# Mutating a helical minibinder against a DUF2703 protein

The target was a DUF2703 domain-containing protein from Chloroflexota. Its binding site combined hydrophobic N-terminal helices, neighbouring β-strands and a short helix bearing a tryptophan.

Target sequence: MDDDHTLQATVPAIDWEALLHDRGIPITLLYDESCPSYKLALEDIHQAIAEEGVRAEITTIRVTTEEQSRWLHFAGSPTILVQGQDIDTPLPGAPRGRTCRAYRLEDGRIAPLPSRETIRRALRAVQAQP

Starting binder, with 68 residues and three helices: SAYLRNFLYIVRRRGNMSNEQILWLAESILENAREGGVTPEESEEVRILEELKEIFKRKVEEERRRRQ

Computed backbone of the complex, before any changes:
């Protein structure tokens, strides 16, 4: 069953179309406190927003249990979603769970954070939507 | 603000979330809003998300009673 339809039936007074078309870009940071790089991820997100000159709002979600991790299909900490979509979509079969996430950068290095350019590209992709 | 929009996008992307999972997601996002000092009086998105949380809380409670 489509959960979006269930929510709309639950609170029908909301103009869902107008709400979803708000110009501020929705960004979600999923993190596990045991992986401290999420603090740097927040700094990088703020810098990417400023560099692109866009309006954006950041929501954070702390993952504290394996059950929550399974519910979110958590790809490791930190994970950055733009409009609910992972900015660096994991390959099929990539590890998932309450682990420190490894990102492969453009130059082939492995790092605990995505490149700032990866964040910026995700923001630009939203701006390019009709 | 984007609290409700983030909630909606996550629910949409995941699909097939249980009432308990939806409740937890709402609570988690509202926790973030409270940490940022954003109140329901200041934000319609937070106000609506609080209402959704209460609705799903009642749904979860009803489900638990039916399983006793």
């Amino acid at each position: 069953m489509d959960d979006d339809h269930t929510l709309q039936a639950t609170v029908p007074a909301i103009d869902w179309e107008a709400l979803l078309h708000d110009r501020g870009i929705p960004i979600t940071l999923l993190y596990d406190e045991s992986c401290p790089s999420y603090k740097l991820a927040l700094e990088d997100i703020h810098q990417a927003i400023a560099e692109e000159g866009v309006r954006a709002e950041i929501t954070t979600i702390r993952v504290t249990t394996e059950e929550q991790s399974r519910w979110l299909h958590f790809a490791g900490s930190p994970t950055i979603l733009v409009q609910g979509q992972d900015i660096d979509t994991p390959l099929p079969g990539a590890p998932r769970g309450r682990t420190c996430r490894a990102y492969r950068l453009e130059d082939g290095r492995i790092a605990p954070l995505p490149s700032r350019e990866t964040i910026r590209r995700a923001l630009r992709a939203v701006q390019a939507q009709p | 603000s984007a609290y409700l929009r983030n909630f909606l996008y996550i629910v949409r992307r995941r699909g097939n979330m249980s009432n308990e999972q939806i409740l937890w997601l709402a609570e988690s996002i509202l926790e973030n809003a409270r940490e940022g000092g954003v109140t329901p009086e200041e934000s319609e998105e937070v106000r609506i998300l609080e209402e959704l949380k209460e609705i799903f809380k009642r749904k979860v409670e009803e489900e638990r009673r039916r399983r006793q």

Binder helix 1 ran across the site, from target Leu19 and Asp22 past Thr28 to His73. Helix 2 lay against the target's Thr59–Arg62 strand and Trp71, while helix 3 met target Leu7, Val11 and Ile14. The structures were predicted, and every binding outcome was inferred from them rather than measured.

## Arg5→His, Tyr9→His and Trp24→Leu

With Arg5→His, Tyr9→His and Trp24→Leu in place, the binder was predicted to bind far worse than the starting design, which remained the current lead. Arg5 had formed a salt bridge with target Asp22 and hydrogen bonds to the backbone of Asp22 and Gly24. His5 lost these and bonded to target Glu57 instead. Leu24 kept target Trp71 but gave up Ile61, Gln68 and Leu72, while His9 retained the tyrosine's partners. Positions 5 and 24 were the likelier culprits, though neither was isolated.

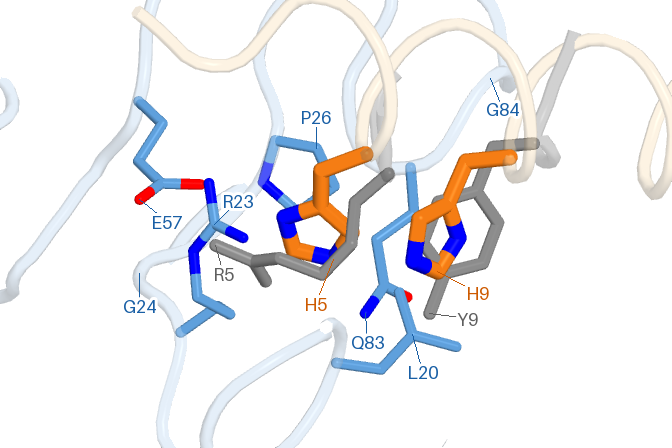
Arg5→His and Tyr9→His near target Leu20, Pro26, Glu57 and Gln83, with old side chains gray, new ones orange and target residues blue. Throughout, dashed lines are the polar contacts of just the one model drawn; the text follows the consensus of the predictions, so the two can differ.

## Lys59→Arg

The Lys59→Arg variant was computed to bind about as well as the current lead and was not kept. Lys59, on helix 3, had only grazed target Thr10. The arginine hydrogen-bonded to the backbone of target Asp4, but that extra bond apparently brought little net benefit.

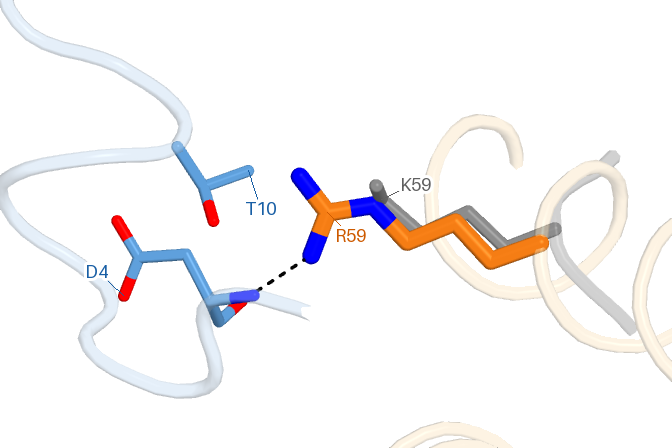
Lys59→Arg beside target Asp4 and Thr10.

## Ser28→Ala

Carrying Ser28→Ala, the binder was expected to attach more firmly, and this design became the current lead. Both side chains merely brushed target Thr60 and Ile61, so direct contacts did not explain the gain. Alanine favors a helix more than serine does, and it may have steadied helix 2 against the target strand.

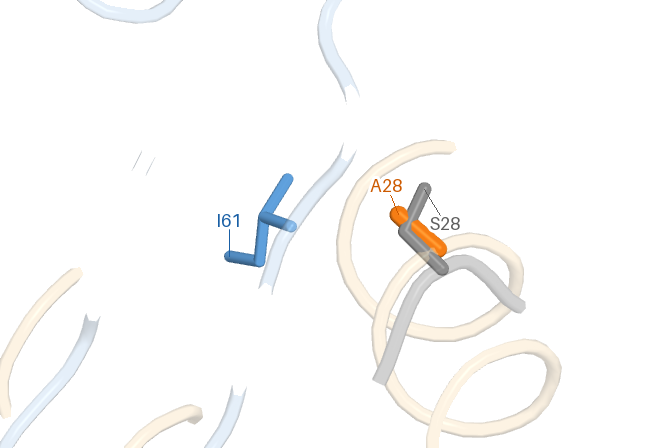
Ser28→Ala beside target Ile61.

## Ala2→Gly, Val11→Ala and Asn32→Ala

Ala2→Gly, Val11→Ala and Asn32→Ala gave a far worse predicted binder. Each trimmed a side chain that had been in use. Gly2 lost the packing on target Pro26, Ala11 scarcely reached target Asp3 and Leu7, and Ala32 could not reproduce the asparagine's hydrogen bonds to target Thr60. Any of these losses could have contributed.

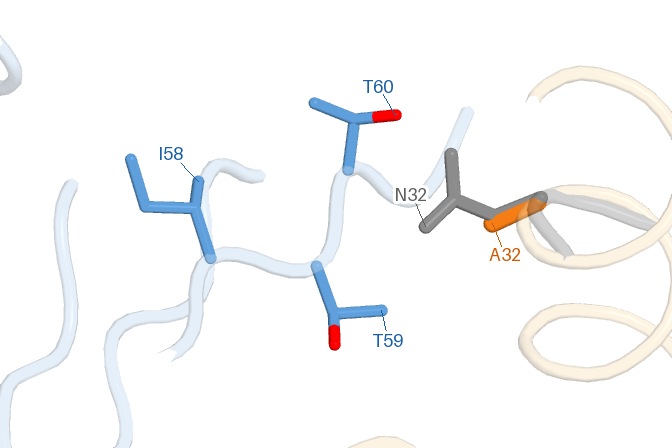
Asn32→Ala beside target Ile58, Thr59 and Thr60.

## Glu42→Ser

Put simply, Glu42→Ser made the modelled binder stick less tightly. Neither residue at this loop position kept a stable contact with the target. Binder Tyr9 lost its packing on target Leu20, as did binder Ile10 on target Leu81, which suggested an indirect effect but left the cause unclear.

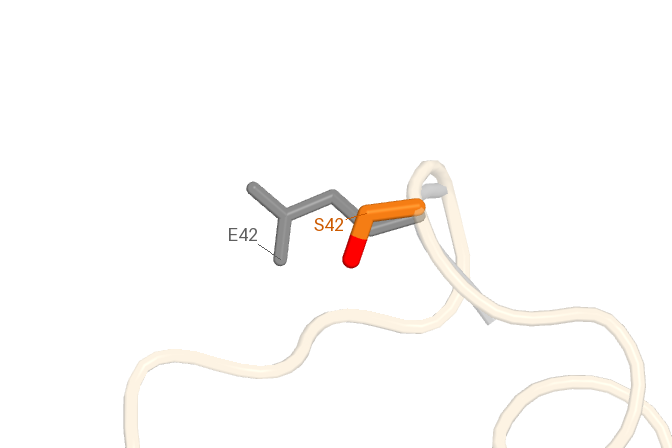
Glu42→Ser, with no target residue near enough to be drawn.

## Ala28→Gly

With Ala28→Gly in place, predicted binding was far worse, and the binder could no longer be placed reliably on the target. There were thus no contacts to interpret. Still, the order at this position, alanine above serine above glycine, followed helix propensity and supported the idea that helix 2 needed to be well formed here.

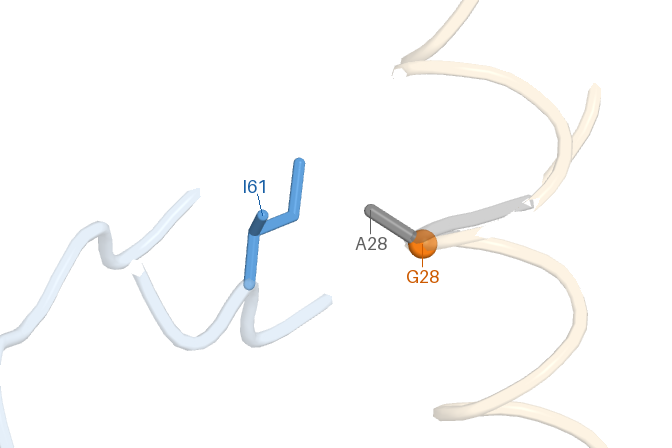
Ala28→Gly with target Ile61.

## Ala2→Ser

As for the Ala2→Ser variant, it was computed to bind worse. Ser2 still rested against target Pro26 and Glu57, and its backbone added a hydrogen bond to Glu57. However, binder Asn6 lost its bond to the backbone of target Ile27. That bond had also gone in the design containing Gly2, so alanine may have helped seat the start of helix 1.

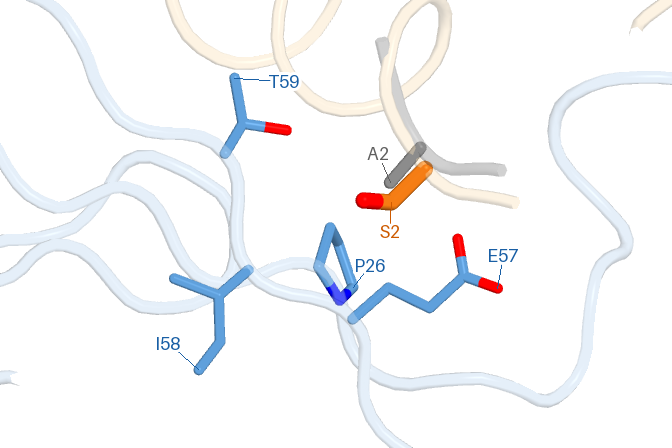
Ala2→Ser near target Pro26, Glu57 and Thr59.

## Arg14→Leu, Trp24→Met and Asn32→Ser

Carrying Arg14→Leu, Trp24→Met and Asn32→Ser, the binder was expected to attach less firmly. Leu14 traded a hydrogen bond to the backbone of target Trp71 for packing against Trp71, Leu72 and His73. Ser32 kept the bonds to target Thr60. Met24 held only target Trp71, where the tryptophan had also covered Ile61, Gln68 and Leu72. That smaller footprint was a plausible cost, although the mutations were not separated.

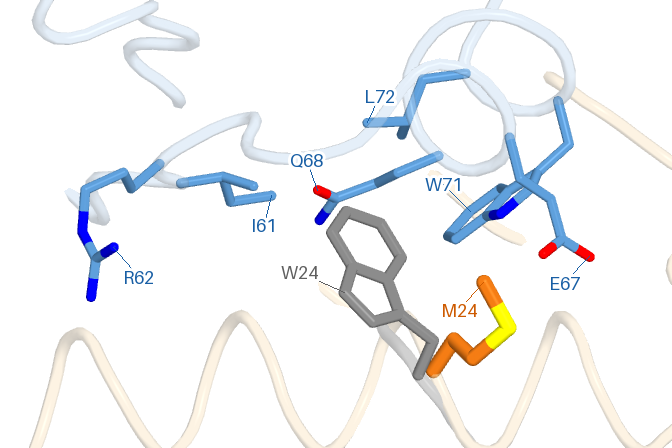
Trp24→Met among target Ile61, Gln68, Trp71 and Leu72.

## Asn32→Ser

Asn32→Ser alone gave essentially no change in predicted binding and was not carried forward. Serine lost the packing on target Thr59 but still hydrogen-bonded to both the backbone and side chain of Thr60. Those bonds seemed to be the main job of position 32, and the result pointed to positions 14 or 24 for the previous design's decline.

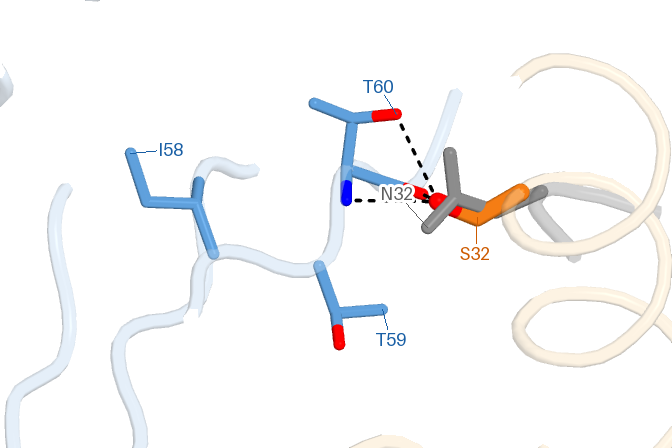
Asn32→Ser beside target Ile58, Thr59 and Thr60.

## Glu31→Gln

Glu31→Gln made the modelled binder stick less tightly. Glu31 had formed a salt bridge with target Arg62, whereas glutamine, similar in size but neutral, found no lasting partner. Binder Glu35 lost its own bridge to Arg62 as well. Negative charge probably helped hold this stretch of helix 2 against the arginine.

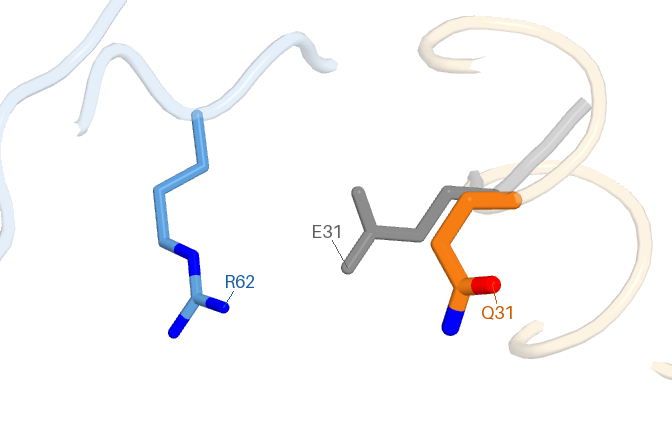
Glu31→Gln beside target Arg62.

## Ser1→Val, Arg14→Tyr and Ile22→Met

With Ser1→Val, Arg14→Tyr and Ile22→Met in place, the binder was predicted to bind worse. Tyr14 lay against target Leu72 and His73 and bonded to the Leu72 backbone, while Met22 reached target Asp3. Against those gains, Val1 lost the backbone hydrogen bond that Ser1 had made to target Glu57, and binder Asn6 again let go of target Ile27. Disturbing the binder's N terminus may have outweighed the new packing.

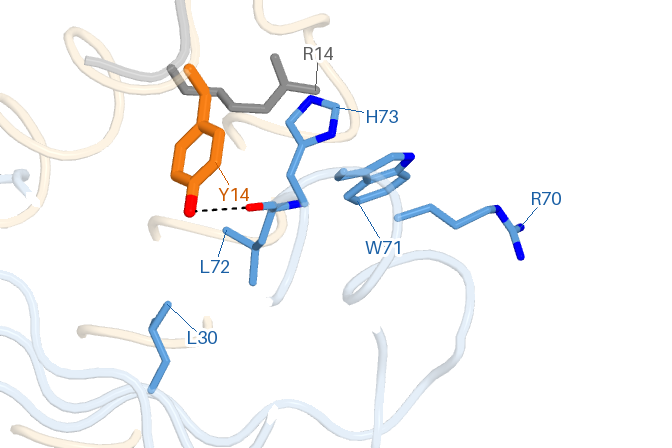
Arg14→Tyr near target Trp71, Leu72 and His73.

## Arg12→Leu, Glu31→Asp and Phe56→Met

The variant with Arg12→Leu, Glu31→Asp and Phe56→Met was computed to bind worse. Position 12 made only glancing contact with target Asp4 either way. Asp31 kept the charge but lost the bridge to target Arg62, presumably because it was a methylene too short. Met56 lost the phenylalanine's packing on target Leu7, and the backbone of binder Asn16 and Met17 released target Asp3. The cost could not be assigned to one mutation.

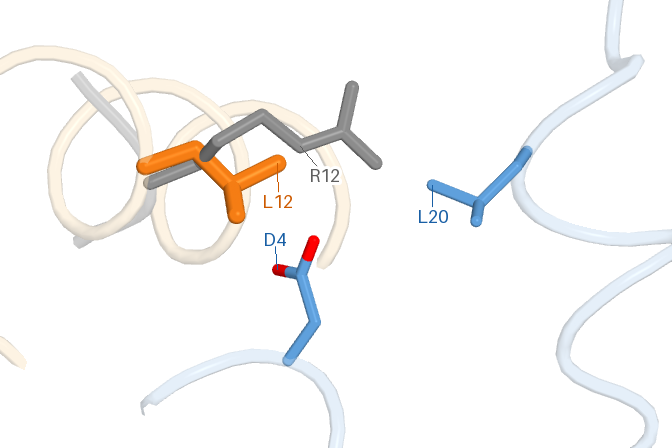
Arg12→Leu with target Asp4 and Leu20.

## Ile10→Ser

Carrying Ile10→Ser, the binder was expected to attach far less firmly, and no dependable bound arrangement emerged. In the current lead, Ile10 sat against target Thr28 and Leu81 on the strands. A small polar serine would fill that space poorly, so the mutation probably removed a hydrophobic anchor of helix 1.

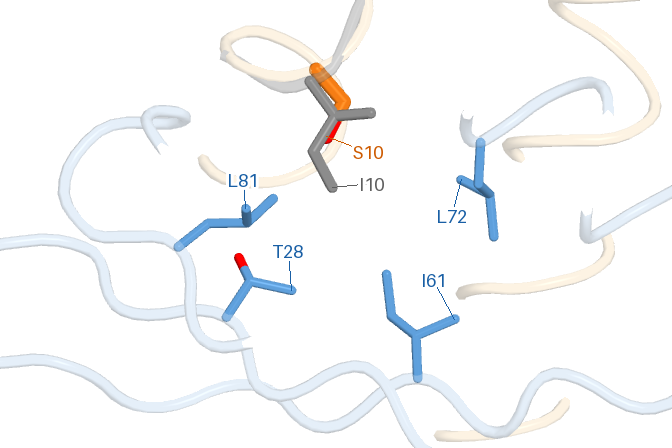
Ile10→Ser with target Thr28, Ile61, Leu72 and Leu81.

## Trp24→Glu, Asn32→Asp and Phe56→Tyr

Trp24→Glu, Asn32→Asp and Phe56→Tyr gave a better predicted binder, and all three joined Ala28 in the current lead. Glu24 gave up much of the tryptophan's packing but both touched and hydrogen-bonded to target Trp71, whose indole NH suits a carboxylate. Leucine and methionine had made no such bond. Asp32 preserved the bonds to target Thr60, Tyr56 stayed on target Leu7, and binder Arg5 regained its salt bridge to target Asp22. No single mutation could be credited, but a large aromatic at position 24 was evidently dispensable in this combination.

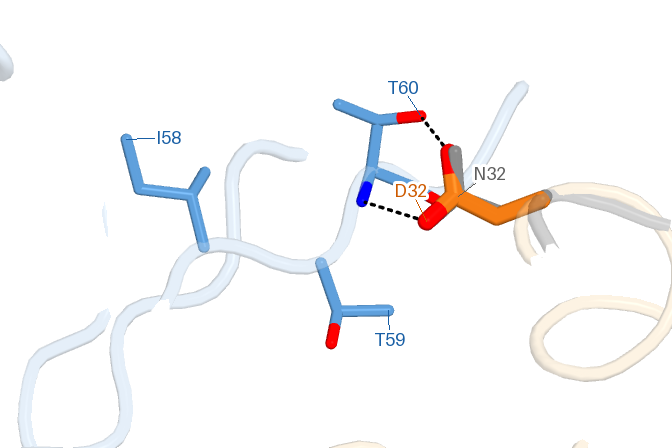
Asn32→Asp beside target Ile58, Thr59 and Thr60.

## Gln21→Glu

In short, Gln21→Glu made the modelled binder stick less tightly. Both residues leaned on target Trp71, so the local contacts offered no explanation, although binder Arg14 lost a bond to the backbone of target Gly84. Another carboxylate one helical turn from binder Glu24 may have introduced repulsion.

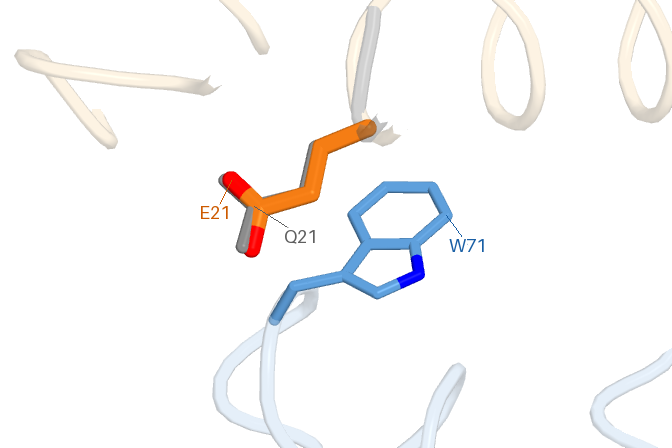
Gln21→Glu beside target Trp71.

## Arg14→Ile

With Arg14→Ile in place, the binder was predicted to bind better and became the current lead. Isoleucine gave up the arginine's hydrogen bonds to the backbone of target Leu72 and Gly84 but kept the packing on Leu72 and His73. Binder Leu4 gained contact with target Trp16, binder Met17 formed a main-chain bond with target Asp2, and binder Arg13 replaced Ile10 against target Leu81. A compact hydrophobe may have fitted here without the cost of partly burying a charge. The similar leucine had appeared only alongside other mutations, which could have masked a benefit.

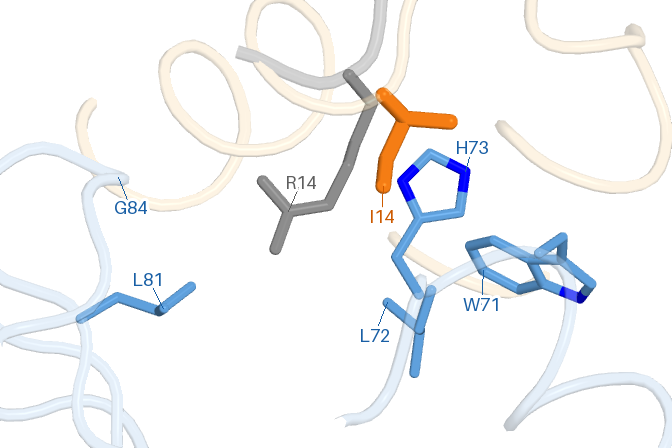
Arg14→Ile among target Trp71, Leu72, His73, Leu81 and Gly84.

## Leu4→Val, Arg5→Lys and Ile14→Glu

The variant with Leu4→Val, Arg5→Lys and Ile14→Glu was computed to bind worse and was not kept. Val4 still touched target Trp16 and Leu19. Lys5 kept the bond to the backbone of target Gly24 but lost both the salt bridge and the backbone bond to Asp22, suggesting that charge alone could not replace the guanidinium group. Glu14 exchanged packing on target Leu72 and His73 for a hydrogen bond to His73. Either of these last two mutations could have accounted for the decline.

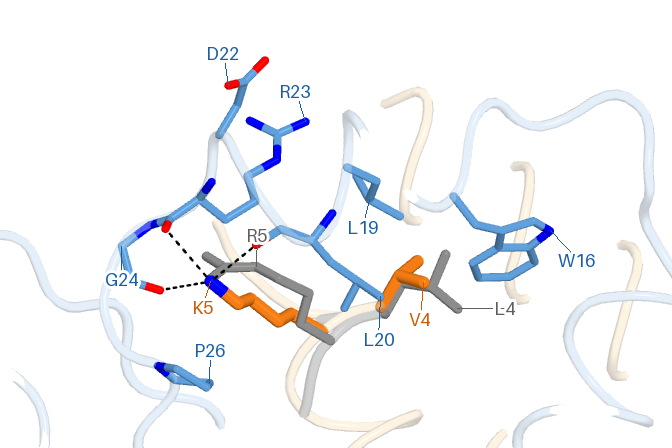
Arg5→Lys and Leu4→Val near target Trp16, Leu19, Asp22, Gly24 and Pro26.

## The final design and what the target favors

The best design carried Arg14→Ile, Trp24→Glu, Ser28→Ala, Asn32→Asp and Phe56→Tyr. It was predicted to bind far better than the start, with a confidently modelled interface.

Final binder sequence: SAYLRNFLYIVRRIGNMSNEQILELAEAILEDAREGGVTPEESEEVRILEELKEIYKRKVEEERRRRQ

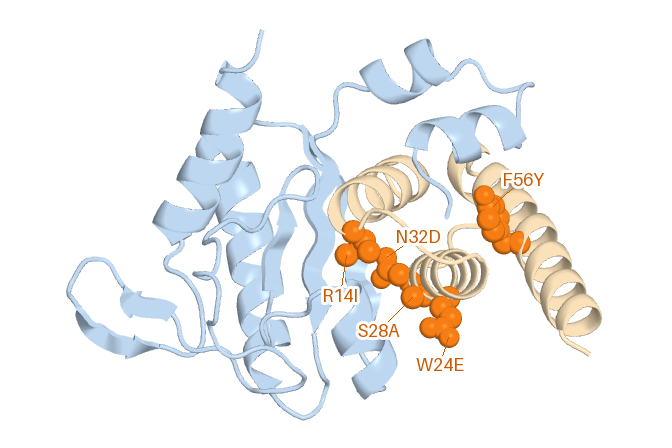
The whole final complex, with the target pale blue, the binder pale orange and side chains that differ from the start as orange spheres.

On binder helix 1, the predictions favored hydrophobic Ile10 against target Thr28 and compact Ile14 against target Leu72 and His73. Polar contacts held the other end, with binder Arg5 gripping the target's Asp22–Gly24 loop and binder Asn6 bonding to the strands. Just before the helix, alanine was preferred at position 2.

On helix 2, they favored helix-forming Ala28, a full-length glutamate at 31 for target Arg62, and a small hydrogen-bonding residue at 32 for target Thr60. Binder Glu24 against target Trp71, and an aromatic at position 56 of helix 3 against target Leu7, were supported only in combination with other mutations.

The predictions most strongly disfavored serine at binder position 10 and glycine at 28. They also argued against neutralizing Glu31, adding an acid at 21 or putting serine at 42, and, less directly, against replacing Arg5 or trimming several contact residues at once. An added hydrogen bond was by itself a poor guide, since designs gained one without improving, while Ser28→Ala improved predicted binding with no new contact at all.